Engineer: The target is the TIR domain of the Arabidopsis thaliana disease resistance protein RRS1B.

Its sequence is: TESEQIVYISCIEEVRYSFVSHLSKALQRKGVNDVFIDSDDSLSNESQSMVERARVSVMILPGNRTVSLDKLVKVLDCQKNKDQVVVPVLYGVRSSETEWLSALDSKGFSSVHHSRKECSDSQLVKETVRDVYEKL

The starting design, a 91-residue minibinder, is: SELDRIRLYSTIAVAQYKMLMRQVPPRSARERRELREARRHFRNAKRLHDLAAAITDPGQAPRAIRIYRQAKREFEILFRIYDEILARRAQ

Predicted complex (target, then binder):
């Protein structure tokens, strides 16, 4: 029942080979070798198994497309151990940050990362990696 | 709990609509009509969300869940409208 040193990443396909690829590579440089990337709109049996095992689930929430909220809630439902965490990353949601941050903060998500006008994608990656590494 | 999960869905759905409304303004007469329809569904969803959120008695959790599910159906319709708009724009 112990979680594994796996990082699960949920994203949309549009950012899988760009932002998420950079995030995955940065995690690998820190020694996090078990990274599973899921760009499907729904949670498959394989992905569900990974979420159940992963110490950290990173949820990339896009600003230019609807988020599969069923997937987000289902990921939370699949986590079974106290040492498992969800890290939301608001990618590209600069103008709506207040609504998303308020909604996520009020539900006890720790460490919400978001795009900012002065924050490059590489800075967002660095912040996310540091947070993920500290929670492993 | 089921109530916590459906409440979370509904809370985040409200935030998602507000973000979409700001980031996806209409670009045509067709889109204006579609987004007016989405807004009607949001008004219904928000009313139901607020009704369910006001139910604080734990013994009434099944009633709150039923109302949140009604709100969810409205959210799903409006998010499909946005998905269709965004898919057309990507072509």
């Amino acid at each position: 029942t112990e979680s594994e040193q796996i990082v699960y990443i949920s994203c949309i396909e549009e950012v899988r080979y760009s932002f998420v690829s950079h995030l995955s590579k940065a995690l690998q440089r820190k020694g996090v070798n078990d990274v599973f990337i899921d760009s499907d709109d729904s949670l498959s049996n394989e992905s569900q198994s990974m979420v159940e095992r992963a110490r950290v689930s990173v949820m990339i929430l896009p600003g230019n497309r609807t988020v599969s909220l069923d997937k987000l809630v289902k990921v939370l439902d699949c986590q079974k151990n106290k040492d498992q965490v969800v890290v939301p990353v608001l990618y590209g949601v600069r103008s709506s940050e207040t609504e998303w941050l308020s909604a996520l903060d009020s539900k006890g998500f720790s460490s919400v990362h978001h795009s900012r006008k002065e924050c490059s994608d590489s800075q967002l990656v660095k912040e996310t990696v540091r947070d993920v590494y500290e929670k492993l | 709990s089921e109530l916590d999960r459906i409440r979370l869905y509904s809370t985040i759905a409200v935030a998602q609509y507000k973000m979409l409304m700001r980031q996806v303004p209409p670009r045509s007469a067709r889109e204006r009509r579609e987004l007016r329809e989405a807004r009607r569904h949001f008004r219904n969803a928000k009313r139901l969300h607020d009704l369910a959120a006001a139910i604080t008695d734990p013994g009434q959790a099944p009633r709150a869940i039923r109302i949140y599910r009604q709100a969810k159906r409205e959210f799903e319709i409006l998010f499909r409208i946005y998905d269709e708009i965004l898919a057309r724009r990507a072509q």

Where does it sit?

Analyst: On a helical surface containing target Leu69, Asp70, Val73 and Trp100, and on neighbouring loops. The binder presents helices 1 and 3. All structures and binding effects here are predictions, not laboratory measurements.

Engineer: Each binder mutant is compared with the template, the best design so far. What do p.Ala13Met in helix 1 and p.Leu86Ile in helix 3 do together?

Analyst: The modelled interface deteriorates sharply. Ala13 only grazes target Leu69, while Leu86 rests against target Arg65. The mutant cannot be placed reliably, and neither mutation can be blamed alone.

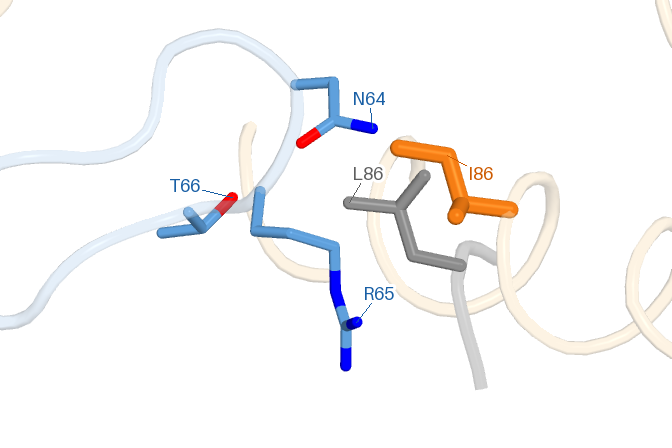
The p.Leu86Ile site, with the old side chain gray, the new one orange, and target Asn64, Arg65 and Thr66 blue. The close-ups each come from a single predicted structure, whose polar contacts are dashed; a bond that most other predictions lack is treated as absent in the text.

Engineer: What about p.Met19Leu in helix 1?

Analyst: The modelled interface is essentially unchanged, so the template stays. Leucine trades target Gly63 for Ser95 but keeps hydrophobic contact with Trp100, which may be enough.

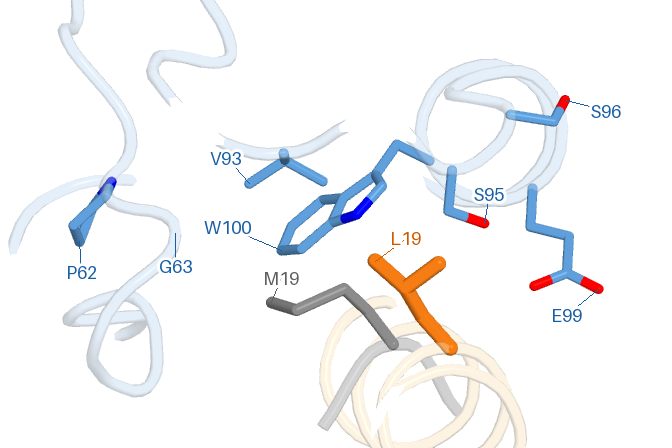
The p.Met19Leu site with target Gly63, Ser95 and Trp100.

Engineer: And p.Tyr9Arg, in the same helix?

Analyst: The modelled interface deteriorates. Arginine still touches target Leu69 and adds a salt bridge to Asp70, but binder Leu20 loses target Thr66 and binder Phe79 loses Leu69. The charge pair may not repay that lost packing.

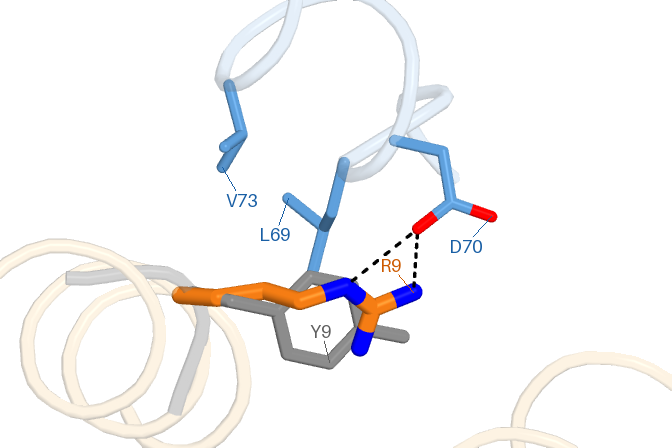
The p.Tyr9Arg site with target Leu69, Asp70 and Val73.

Engineer: How does p.Met19Ile fare with p.Asp83Ile in helix 3?

Analyst: There is a large deterioration in the modelled interface, with no dependable pose. Met19 lies against target Gly63 and Trp100, and Asp83 hydrogen-bonds to target Thr66. An isoleucine side chain cannot make that bond, a possible cause that this pair does not isolate.

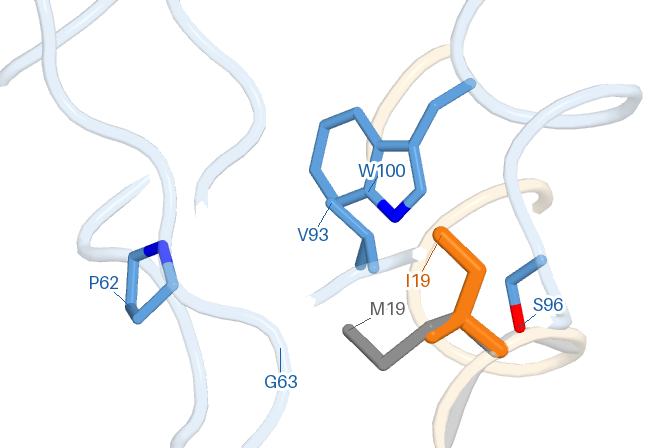
The p.Met19Ile site, overlaid on the template's pose, with target Gly63 and Trp100.

Engineer: What happens with p.Lys72Asn in helix 3?

Analyst: The modelled interface deteriorates greatly. Lys72 forms a salt bridge with target Asp70, whereas the shorter, neutral asparagine finds no lasting partner. Lysine may also offset repulsion between Asp70 and nearby binder Glu76.

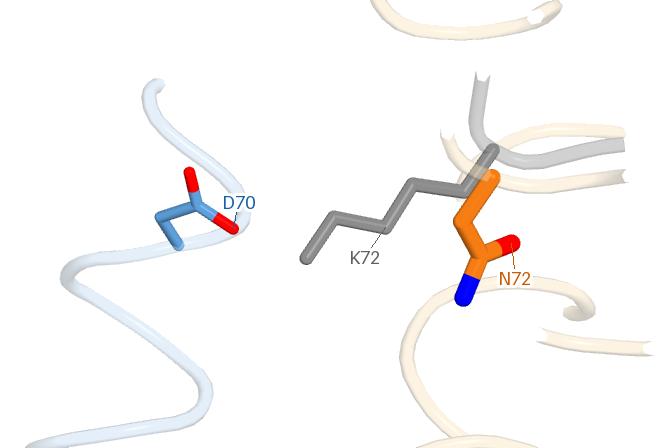
The p.Lys72Asn site with target Asp70.

Engineer: And p.Ala15Tyr in helix 1?

Analyst: The modelled interface holds about level. Alanine touches target Glu99 and Trp100, while tyrosine touches Trp100 and Ala103. Binder Leu8 gains target Leu76 as binder Ile12 loses Trp100, so the changes may cancel.

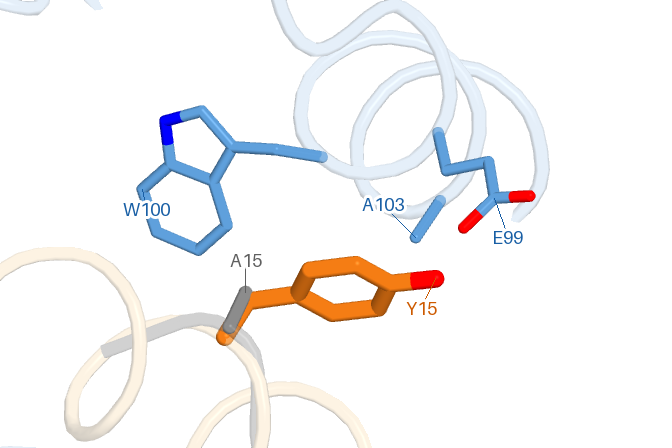
The p.Ala15Tyr site with target Glu99, Trp100 and Ala103.

Engineer: What about p.Ala15Ser?

Analyst: Again the modelled interface hardly changes, and alanine stays. Serine keeps only target Trp100. The position appears tolerant of both bulk and polarity.

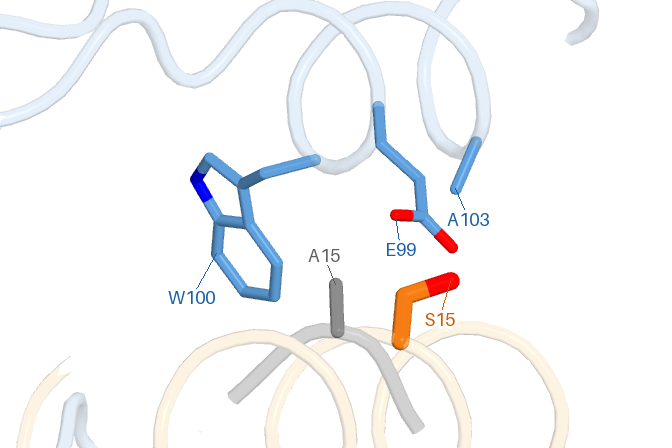
The p.Ala15Ser site with target Glu99, Trp100 and Ala103.

Engineer: What of p.Leu8Ala with p.Tyr9Leu, neighbours in helix 1?

Analyst: The modelled interface deteriorates severely, leaving the pose uncertain. Leu8 nestles against target Val73, Lys107 and Phe109, and Tyr9 covers target Leu69. Shrinking both plausibly removes hydrophobic packing, though their shares are unknown.

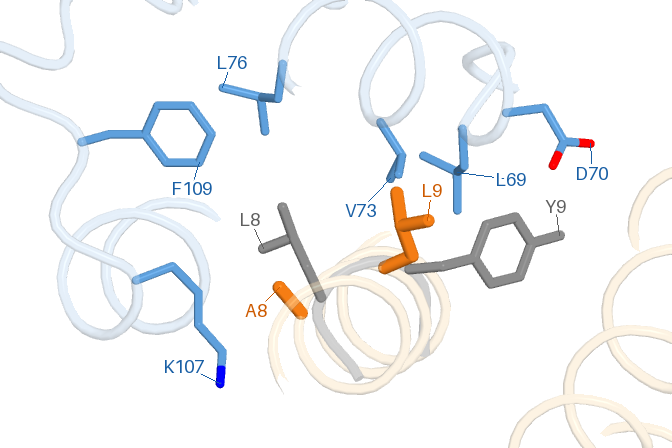
The p.Leu8Ala and p.Tyr9Leu sites, overlaid on the template's pose, with target Leu69, Val73 and Phe109.

Engineer: And p.Lys72Gly with p.Phe79Ile in helix 3?

Analyst: This pair also brings a steep deterioration in the modelled interface, without a trustworthy pose. Glycine cannot form the salt bridge to target Asp70, and isoleucine replaces a ring that lies against target Thr66 and Leu69. Either could matter.

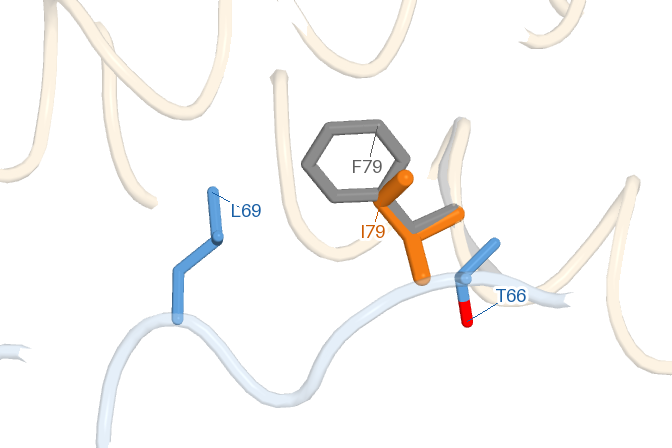
The p.Phe79Ile site, overlaid on the template's pose, with target Thr66 and Leu69.

Engineer: What does p.Lys72Gly do alone?

Analyst: It is enough to make the modelled interface deteriorate sharply. The Asp70 salt bridge disappears, and binder Gln16 shifts its hydrogen bond from the backbone of target Val67 to that of Arg65. Since asparagine also fares badly, the missing charge is a likelier cause than glycine's flexibility alone.

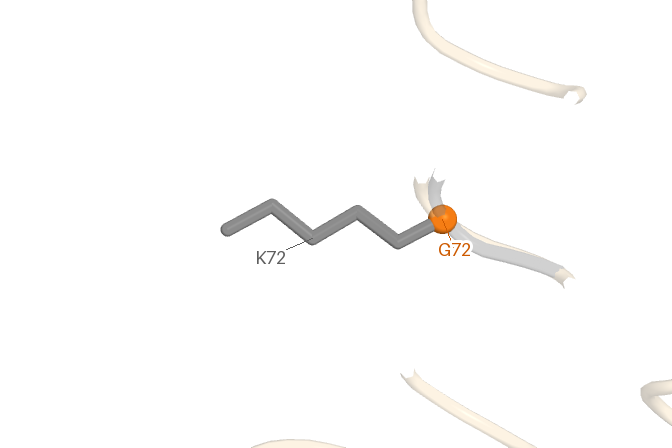
The p.Lys72Gly site, with the template overlaid on the mutant's pose and no target residue near enough to draw.

Engineer: How about p.Arg5Gln, early in helix 1?

Analyst: The modelled interface stays much the same, so arginine remains. Both residues lie against target Val73 and Asp77, and glutamine's hydrogen bond to Asp77 seems to substitute for the salt bridge.

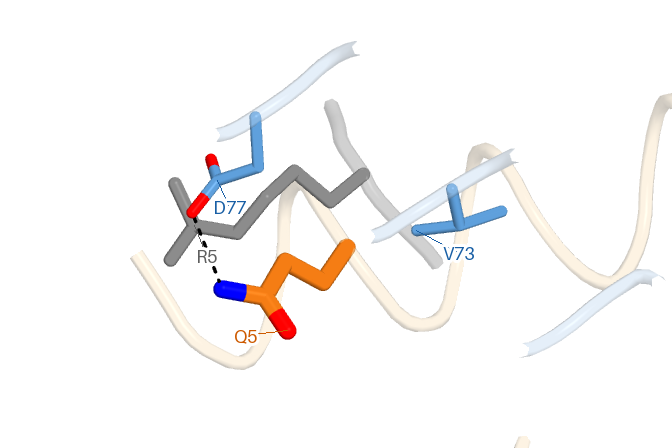
The p.Arg5Gln site with target Val73 and Asp77.

Engineer: And p.Arg5Tyr with p.Leu20Thr, further along that helix?

Analyst: The modelled interface deteriorates heavily. Tyrosine keeps the packing on target Val73 and Asp77 but makes no polar bond to Asp77. Position 20, now smaller and more polar, moves from target Thr66 to Gly63. Either change could be responsible.

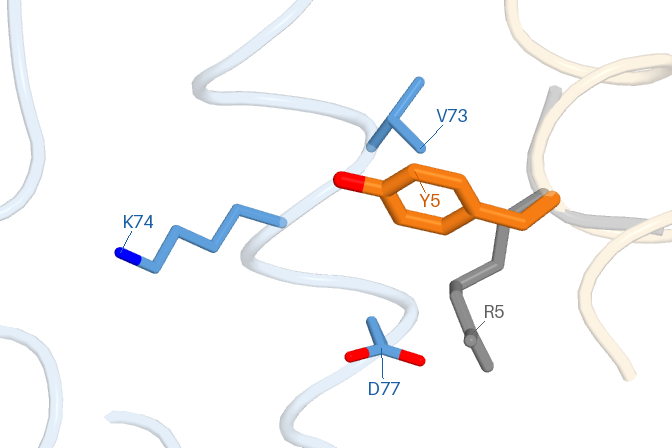
The p.Arg5Tyr site with target Val73, Lys74 and Asp77.

Engineer: What does p.Ile12Leu do, in the middle of helix 1?

Analyst: The modelled interface improves, and this mutant becomes the template. Isoleucine touches target Leu69, Leu72, Trp100 and Leu104, while leucine keeps only Leu69 and Leu72, so the contacts do not explain the gain. Leucine's greater preference for helices may contribute.

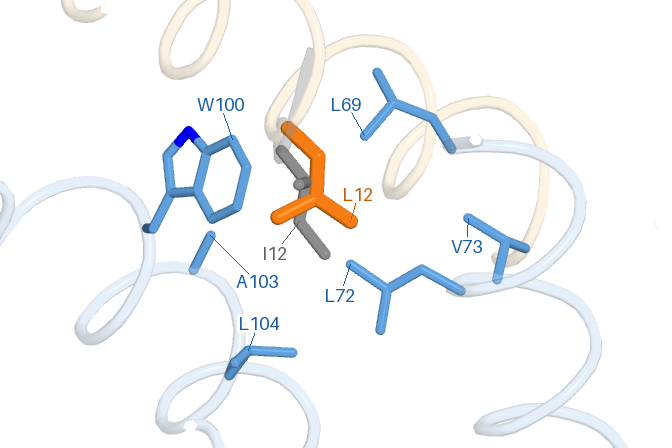
The p.Ile12Leu site with target Leu69, Leu72, Trp100 and Leu104.

Engineer: What about p.Met19Ile with p.Asp83Asn?

Analyst: Together they improve the modelled interface, and both carry forward. Ile19 keeps target Gly63 and Trp100, exchanging Glu97 for Ser96 and Glu99. Asn83 preserves the hydrogen bond to target Thr66. Binder Arg22 gains a salt bridge to Glu99, and binder Gln23 bonds to the backbone of target Gly92. This hints that p.Asp83Ile is the trouble in the earlier pair, but the templates differ, and neither mutation earns the credit alone.

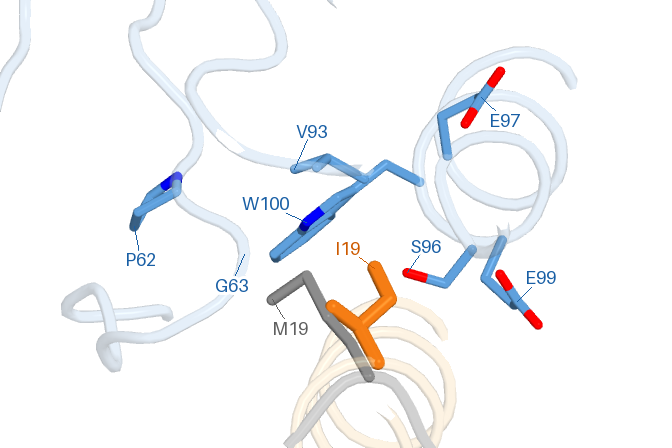
The p.Met19Ile site with target Gly63, Ser96, Glu99 and Trp100.

Engineer: And p.Arg7Ser in helix 1?

Analyst: The modelled interface improves, so serine joins the template. Arg7 has no stable partner, whereas Ser7 hydrogen-bonds to target Lys107. Removing a positive charge near that lysine may also help. Elsewhere, binder Tyr9 gains target Val73, binder Gln16 gains target Leu69, and binder Arg22 pairs with target Glu97.

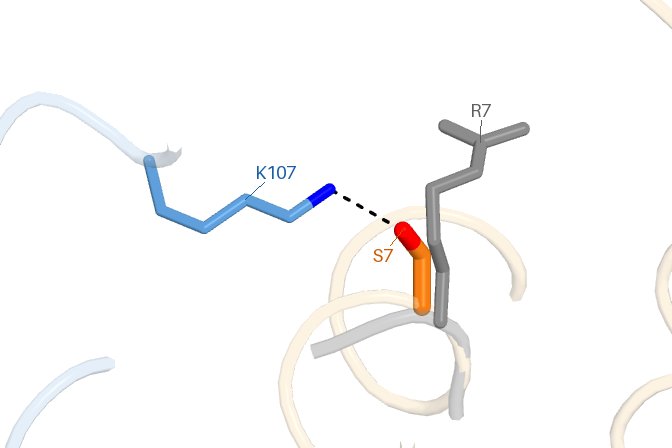
The p.Arg7Ser site with target Lys107.

Engineer: How does p.Gln16Thr fare, in the same helix?

Analyst: The modelled interface deteriorates greatly, and glutamine stays. Gln16 hydrogen-bonds to the backbone of target Val67 while lying against Thr66, Leu69 and Trp100. Threonine merely brushes Leu69 and Trp100, and is probably too short to reach that backbone.

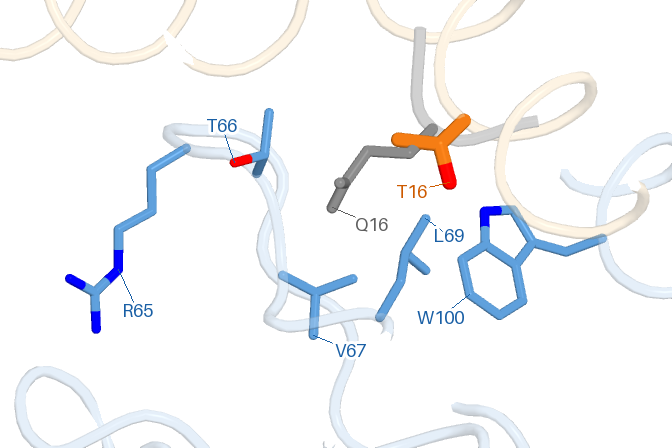
The p.Gln16Thr site with target Thr66, Val67, Leu69 and Trp100.

Engineer: Which design is best overall?

Analyst: The one carrying p.Arg7Ser, p.Ile12Leu, p.Met19Ile and p.Asp83Asn. Its modelled interface is confidently predicted and greatly improved over the start.

Its sequence is: SELDRISLYSTLAVAQYKILMRQVPPRSARERRELREARRHFRNAKRLHDLAAAITDPGQAPRAIRIYRQAKREFEILFRIYNEILARRAQ

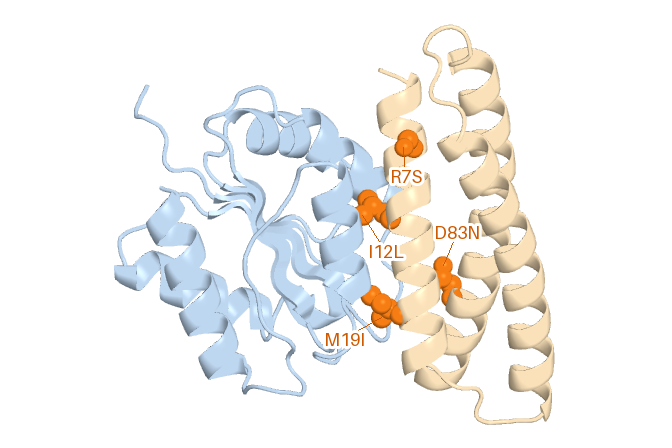
The final complex, with the target pale blue, the binder pale orange, and side chains that differ from the start as orange spheres.

Engineer: What does this target want from a binder?

Analyst: The predictions favor a hydrophobic face on helix 1, with Leu8, Tyr9, Leu12 and Ile19 covering the patch around target Leu69, Val73 and Trp100. They also favor polar side chains of suitable reach: binder Gln16 for the Val67 backbone, a positive Lys72 for target Asp70, and a small Ser7 for target Lys107. Binder positions 5 and 83 seem best kept able to bond with target Asp77 and Thr66, though that evidence leans on paired mutations. Position 15 is permissive.

The predictions disfavor removing the binder's charge at 72, shortening Gln16, placing arginine at 9, or shrinking Leu8 and Tyr9 together.